Fitting a nanobody to a bacterial HD domain protein

The surface covered by this nanobody lay on a bacterial HD/PDEase domain-containing protein. It consisted of a helix bearing methionines, leucines and glutamates, an acidic, proline-rich loop beside it, and the end of the target's chain. The structures and binding effects described here may be plausible, but all were computed and none was measured.

The target sequence: MSELTKLAKALDFCVQAHRGQFRDGEAAVPYACHPVEVMLTLRHQAGVTDEEHLCAALLHDTVEDTEVTLLDIRKEFGERVAEIVGEVTRDEPERPEGMDKHEHWMMKTGLFLEEIRGMSWEARMIKLSDRLSNIRESEMTRSGYKLERYRMQTVWILQEIPGETHPGLWDAIAAVIGQDAASVALAPRYPES

The starting nanobody: QVQLVESGGGLVQAGGSLRLSCAASGFISRIRMSAWYRQAPGKEREWVAAITSYFGLARYADSVKGRFTISRDNAKNTVYLQMNSLKPEDTAVYYCNVFFKGRGGGSETYWGQGTQVTVSA

Co-folded model of the target and the binder:
């Protein structure tokens, strides 16, 4: 059985889809390094060996950040991979003229947290791996308002994803922002109504 | 598919109040956000208010803040716009809009046919 053939195909697809995209700031680091890091975190830190789950991790930003569609993913990788990628692809309503950027960010964050509540275990594992990668980078590269709101969103995500989903990933994320299970439980929640 | 029906429009004097309703029917469980827009004659359609389905986070255009309130009754699948202290410049056709997550990840929006609001001096 060549169980890595699908994964190798997903890696090639990921690299091609993100061609010409780069990580924040300098044009020195190809964007595809991020979904590769997320997949490797899932594989080696979280212990996932399910090939389709790992494929979904590699592909998790393709629909969100490129011209790739869920139909493309379904055709190339099957229904299960497409379902997982669909779960992790955020709803991104356009900002109406007249809504300020902070209000729009709050609404998008609320939609994102609602999505997380409905996610499968597979999708939540990808979100934890993705957040761990992004919060580490944000602590190194962001400051001021942008960093503080990203930390706040991270706390809200940890309040929505139970620690038993994967304690190792959950605790690692909390530690990056100087939190633990007790402090996350006591932190202010995303405002409702 | 989802269908939207607005109601509650009409003629009212400046300073008065109206309550608009937008009733959703069809496959409605995937509605993620609801909004009101308006379009005055000869002008572009403009956003008025929005509310998220689960957390109920409401936001308003500056021109209506403090006067209009958006709300949602999830049991009735109905979104409301309470319009108080109406001004002649609020005269427009008001449209309901919903943001809907399609099965398999795609996003869609749906529009109602609109309801006329006329505010006389």
């Amino acid at each position: 059985m060549s169980e890595l053939t699908k994964l190798a195909k997903a890696l090639d697809f990921c690299v091609q889809a993100h061609r010409g995209q780069f990580r924040d700031g300098e044009a020195a680091v190809p964007y595809a390094c991020h979904p590769v890091e997320v997949m490797l975190t899932l594989r080696h830190q979280a212990g996932v060996t399910d090939e389709e789950h790992l494929c979904a991790a590699l592909l998790h930003d393709t629909v969100e950040d490129t011209e790739v569609t869920l139909l493309d993913i379904r055709k190339e990788f099957g229904e299960r991979v497409a379902e997982i990628v669909g779960e992790v692809t955020r709803d991104e309503p356009e900002r109406p003229e007249g809504m300020d950027k902070h209000e729009h960010w709050m609404m998008k964050t609320g939609l994102f947290l609602e999505e997380i509540r409905g996610m499968s275990w597979e999708a939540r594992m990808i979100k934890l791996s993705d957040r761990l990668s992004n919060i580490r980078e944000s602590e190194m590269t962001r400051s001021g308002y942008k960093l503080e709101r990203y930390r706040m969103q991270t706390v809200w995500i940890l309040q929505e994803i139970p620690g038993e989903t994967h304690p190792g990933l959950w605790d690692a994320i909390a530690a990056v922002i100087g939190q633990d299970a007790a402090s996350v439980a006591l932190a202010p929640r995303y405002p409702e109504s | 598919q989802v269908q939207l029906v607005e109601s509650g429009g009409g003629l009212v004097q400046a300073g008065g109040s109206l309550r608009l309703s937008c009733a959703a029917s069809g496959f409605i469980s995937r509605i993620r956000m609801s909004a009101w827009y308006r379009q005055a004659p000869g002008k572009e359609r403009e956003w008025v208010a929005a509310i998220t389905s689960y957390f109920g986070l409401a936001r308003y255009a500056d021109s209506v803040k403090g006067r209009f309130t958006i709300s949602r009754d999830n049991a009735k699948n109905t979104v409301y716009l309470q319009m108080n202290s109406l001004k002649p410049e609020d005269t427009a056709v008001y449209y309901c809009n919903v943001f809907f997550k399609g099965r398999g990840g795609g996003s869609e929006t749906y529009w109602g046919q609109g309801t006329q609001v006329t505010v006389s001096a």

Residues are numbered sequentially along each chain, without an antibody numbering scheme. A script chose the mutations, and each candidate was built on and compared with the baseline, the best design up to that point.

The first candidate combined I51L, Y54K and G56T in the binder's CDR2 loop. Tyr54 had packed against the target's Glu114 and Arg117 and hydrogen-bonded to the latter, while Ile51 and Gly56 only grazed target Met107 and Ser193, respectively. Predicted binding was diminished, and the mutations were dropped. No reliable pose emerged. Lysine may have been unwelcome near Arg117, but any of the three changes could have been responsible.

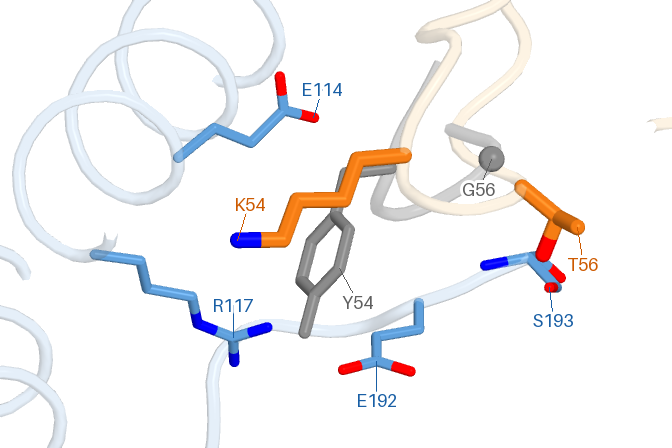
Y54K and G56T laid onto the earlier design's pose near target Glu114, Arg117, Glu192 and Ser193, with old side chains in gray, new ones in orange and target residues in blue. Each close-up shows one of several predicted models, with close polar atoms joined by dashes; only those that persist from model to model count as bonds in the text.

Next came L57F and R59Y, also in CDR2. Leu57 had rested on the target's Met106 and Met107, and Arg59 on its Glu103 and Met107. The pair helped predicted binding and became part of the baseline. Phe57 now lay against target Gly110, Tyr190 and Glu192, while Tyr59 covered Met107 and hydrogen-bonded to Tyr190. The binder's Thr52 gained a hydrogen bond to target Glu114, although its Arg32 lost a salt bridge there. Aromatic rings probably suited this largely nonpolar patch, but their separate contributions were unknown.

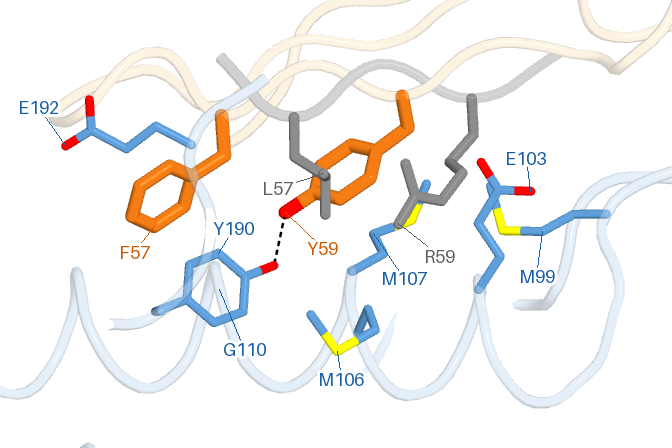
L57F and R59Y among target residues including Met107, Gly110, Tyr190 and Glu192.

M33R changed a CDR1 methionine that sat against the target's Met107 and Leu111. The binder's modelled hold became far looser, so Met33 stayed. The mutant could not be placed with confidence, probably because a charged group was costly to bury among those greasy side chains.

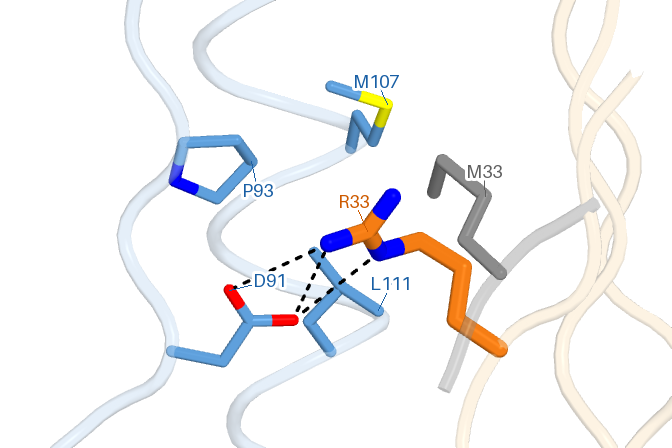
M33R near target Asp91, Pro93, Met107 and Leu111.

Y54F removed the hydroxyl from the binder's Tyr54, which in this baseline packed on target Glu114 and made a hydrogen bond to it involving the backbone. The predicted interaction was neither stronger nor weaker, and tyrosine was retained. Phe54 kept both contacts and also leaned on target Arg117, suggesting that the hydroxyl had contributed little.

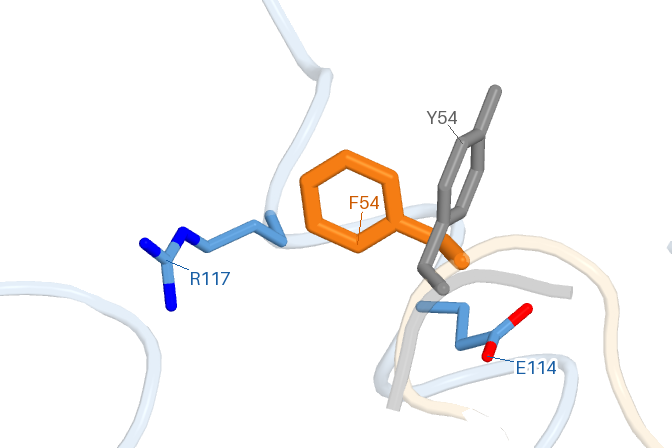
Y54F beside target Glu114 and Arg117.

Another CDR2 candidate paired A50G with F57L. Ala50 had no consistent contact with the target, whereas Phe57 lay against its Gly110, Tyr190 and Glu192. Computed binding was greatly diminished, and neither mutation was kept. There was no dependable pose to inspect. Losing the ring may have loosened the packing, and glycine may have made the binder's strand too flexible.

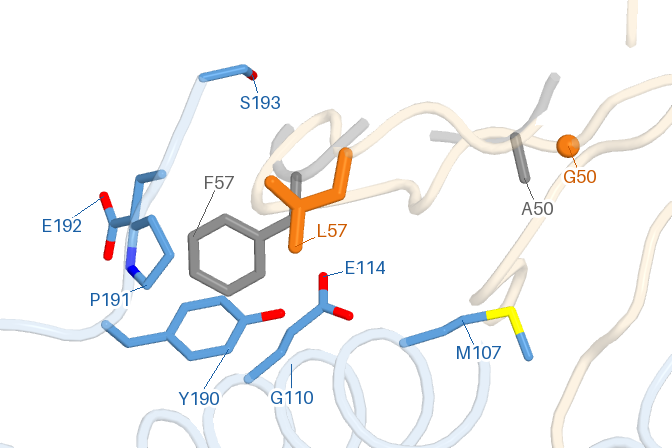
F57L and A50G with target residues including Met107, Gly110, Tyr190 and Glu192.

In CDR3, F99P replaced a ring that rested on the target's Asp91 and Pro93. This hurt predicted binding badly and was discarded. The model found no convincing arrangement for the complex. Proline offers less surface than phenylalanine, restricts the backbone and lacks an amide hydrogen, so it could have disturbed both the contact and the shape of CDR3.

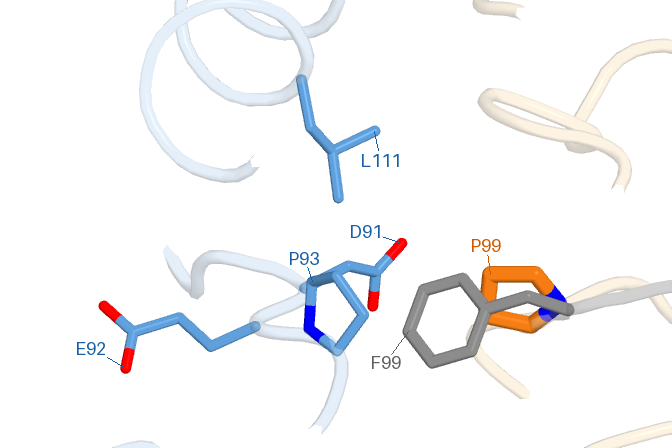
F99P beside target Asp91, Glu92, Pro93 and Leu111.

G56L in CDR2 was tried together with R103K in CDR3. Gly56 had only brushed the target's Glu114 and Ser193, and Arg103 its Leu70. The predicted grip was looser, leaving the baseline as it was. Leu56 made a backbone hydrogen bond with target Ser193, and Lys103 remained at the fringe of Leu70. These contacts did not explain the loss, though the CDR2 turn may have depended on glycine's flexibility.

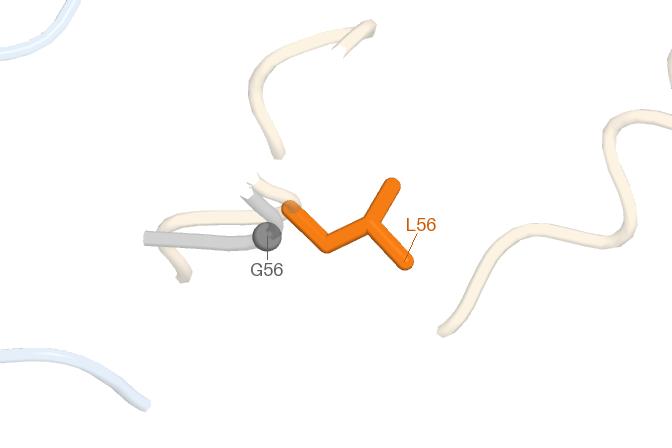
G56L, with no target residue close enough to be drawn.

F57L was then combined with K101Y in CDR3. Phe57 had packed against target Gly110, Tyr190 and Glu192, while Lys101 hydrogen-bonded to the backbone of target Gly86 and Thr89 and lay against Asp91. Relative to the baseline, the modelled interaction was far weaker, and both mutations were set aside. No trustworthy pose was found. This second large loss involving F57L suggested that the ring mattered, but the reversion was never tested alone, and removing a positive charge near Asp91 could also have been costly.

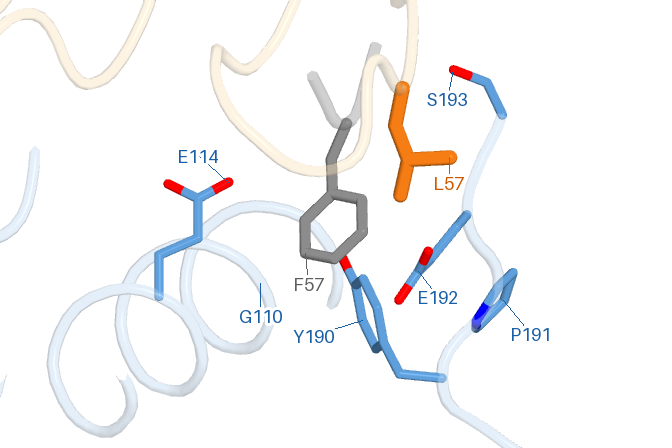
F57L near target residues including Gly110, Tyr190, Pro191 and Glu192.

Y54E put an acidic side chain in place of the CDR2 tyrosine, with its packing and backbone hydrogen bond at target Glu114. Predicted binding was greatly enhanced, and Glu54 joined the baseline. It made the same contacts as tyrosine, so they did not account for the gain. Attraction to the target's nearby Arg117 was one possibility, although no salt bridge appeared in this model.

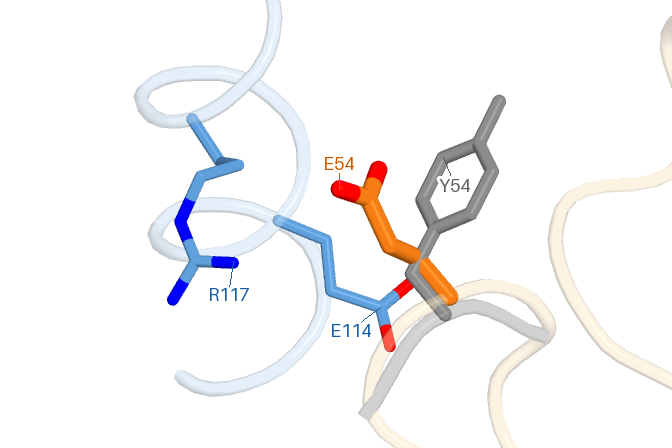
Y54E beside target Glu114 and Arg117.

K101R exchanged one positive side chain for another in CDR3, where Lys101 hydrogen-bonded to the backbone of the target's Gly86 and Thr89. It neither helped nor hurt predicted binding, so lysine remained. Arg101 preserved those bonds, packed against target Thr89 and Asp91, and formed a salt bridge with Asp91. The added contacts may have been offset by the cost of stripping water from charged groups.

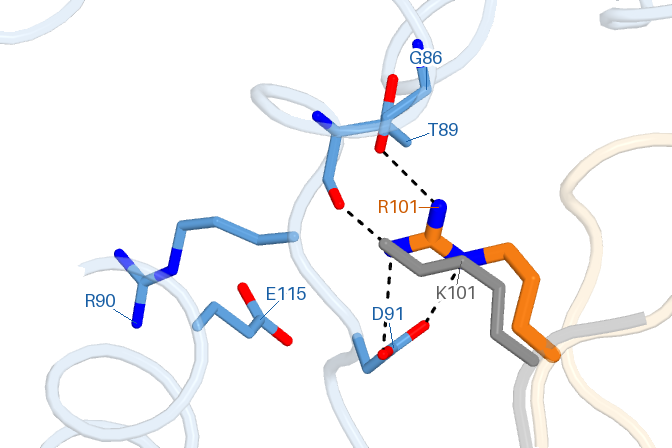
K101R with target residues including Gly86, Thr89 and Asp91.

The next candidate carried F99Y, F100A and G106K, all in CDR3. Phe99 had lain along the target's Asp91, Glu92 and Pro93, while neither Phe100 nor Gly106 touched the target consistently. The computed hold was tighter, and all three mutations were carried forward. Tyr99 still packed on Pro93 but also hydrogen-bonded to Asp91 and the backbone of Glu92. Lys106 reached target Val63 and Glu64, hydrogen-bonding to the Val63 backbone, while Ala100 made no lasting contact. Elsewhere, the binder's Arg30 gained a salt bridge with target Glu115. New hydrogen-bond donors plausibly suited these acidic loops, though no mutation could be credited individually.

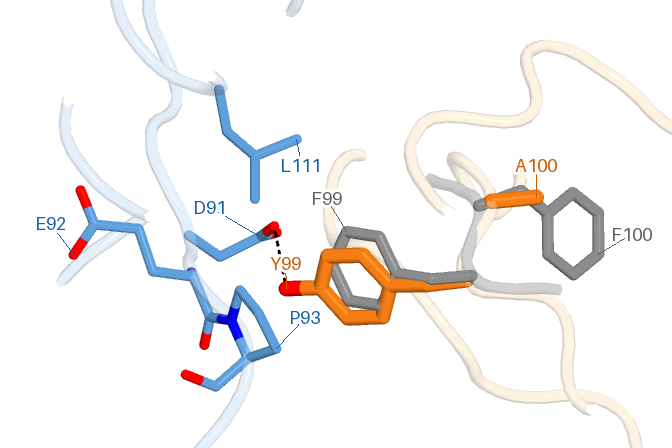
F99Y and F100A near target Asp91, Glu92, Pro93 and Leu111.

Y99N then swapped that CDR3 tyrosine, bonded to target Asp91 and Glu92 and resting on Pro93, for a small amide. It made the predicted interaction weaker, and Tyr99 stayed. Asn99 had no stable contact with the target, and the salt bridges from binder Arg30 to Glu115 and from binder Arg32 to Asp91 disappeared. Asparagine was probably too short to fill the space. Together with the proline result, this pointed to a preference for an aromatic ring.

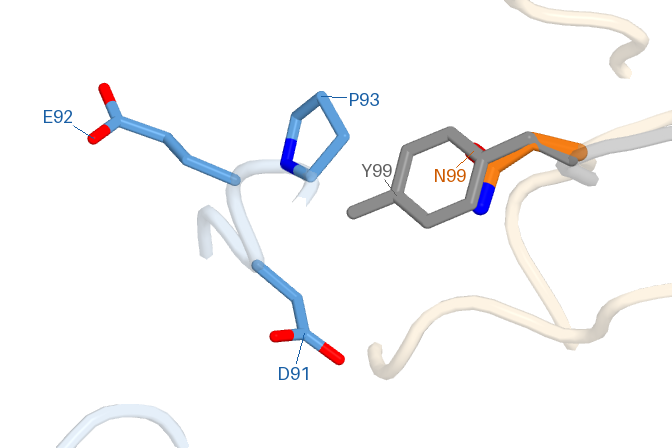
Y99N beside target Asp91, Glu92 and Pro93.

R32K in CDR1 was paired with E54L in CDR2. Arg32 had formed salt bridges with the target's Asp91 and Glu115 and hydrogen-bonded to the Asp91 backbone, while Glu54 sat against target Glu114. Modelled binding was diminished, and the pair was dropped. Lys32 kept only the bridge to Glu115, whereas Leu54 retained the Glu114 contacts and added packing on target Arg117. Lysine probably could not span the two acids as arginine's broad tip had, but giving up Glu54 may have mattered as well.

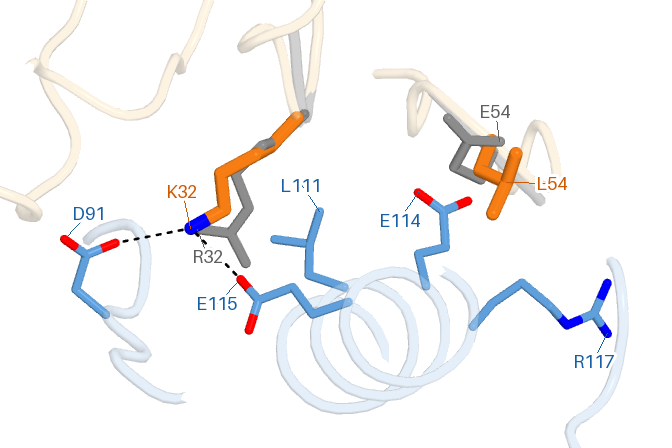
R32K and E54L among target Asp91, Leu111, Glu114, Glu115 and Arg117.

G56L in CDR2 was also tried with G104N and K106P in CDR3. Gly56 had skimmed the target's Glu114, and Gly104 its Val63, Thr69 and Leu70, while Lys106 engaged Val63 and Glu64. The combination hurt predicted binding and was not adopted. Leu56 still only skimmed Glu114, Asn104 had no persistent contact, and Pro106 just grazed target Asp91. Losing the lysine's reach and charge was a plausible cause, as was stiffening two loops at once.

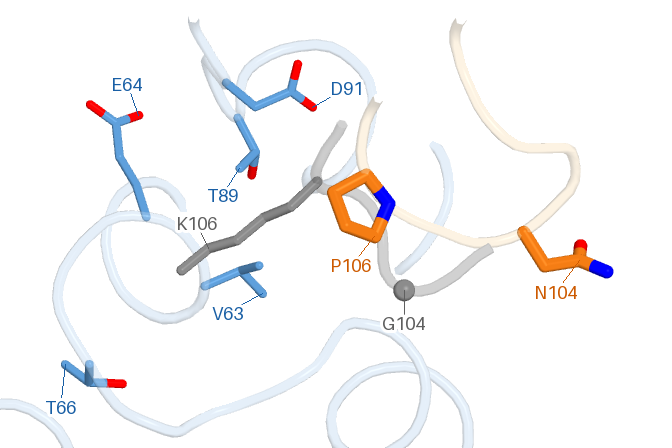
K106P and G104N near target Val63, Glu64, Thr66, Thr89 and Asp91.

R30H and R32Y replaced two CDR1 arginines. Both had formed salt bridges with the target's Glu115, and Arg32 had also held its Asp91. The expected grip was looser, so the arginines were kept. The pose shifted, with His30 hydrogen-bonding to target Glu114 and Tyr32 lying against Glu114 and Glu115. The binder's Glu54 gained a salt bridge to target Arg117 but came close to the like charge of Glu114. Largely neutral rings apparently could not replace the charge pairing.

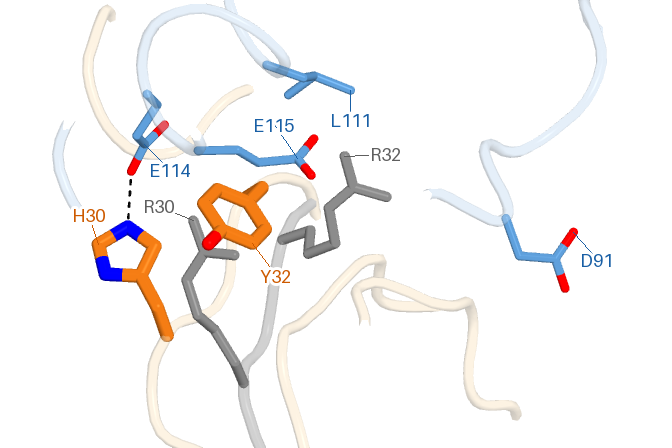
R32Y and R30H beside target Asp91, Leu111, Glu114 and Glu115.

The best design overall carried Y54E, L57F, R59Y, F99Y, F100A and G106K. It was predicted to bind far better than the starting nanobody, and its interface was modelled with confidence.

Its sequence: QVQLVESGGGLVQAGGSLRLSCAASGFISRIRMSAWYRQAPGKEREWVAAITSEFGFAYYADSVKGRFTISRDNAKNTVYLQMNSLKPEDTAVYYCNVYAKGRGGKSETYWGQGTQVTVSA

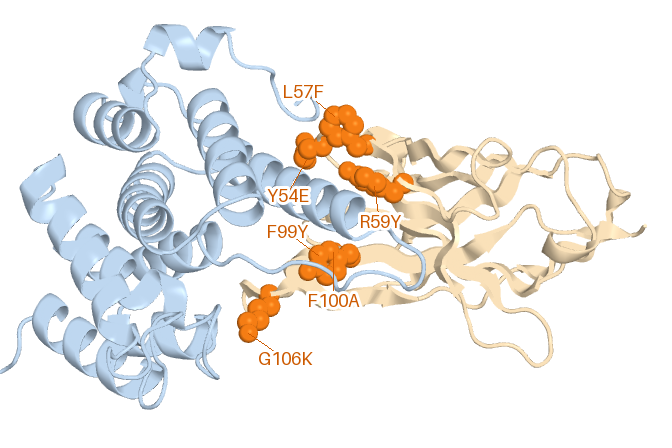
The whole final complex, with the target in pale blue, the binder in pale orange and the side chains that differ from the start as orange spheres.

For this target, the predictions favored positive side chains facing the acidic patches: binder Arg30 and Arg32 at target Glu115 and Asp91, lysine or arginine at binder position 101 beside the Thr89 backbone, and probably Lys106 by target Val63 and Glu64. The nonpolar surface suited methionine and aromatic rings, with binder Met33 and Tyr59 over target Met107, binder Phe55 and Phe57 against Tyr190, and binder Trp47 on Pro96 and Met99, although positions 47 and 55 were never varied. Binder position 99 did best with an aromatic ring on target Pro93. At position 54, glutamate was strongly favored over tyrosine, for reasons the contacts left open.

The predictions argued against arginine at binder position 33 and against proline or asparagine at 99. Less certainly, because these changes were always made alongside others, they also argued against shrinking Phe57, replacing Gly56 or giving up the CDR1 arginines.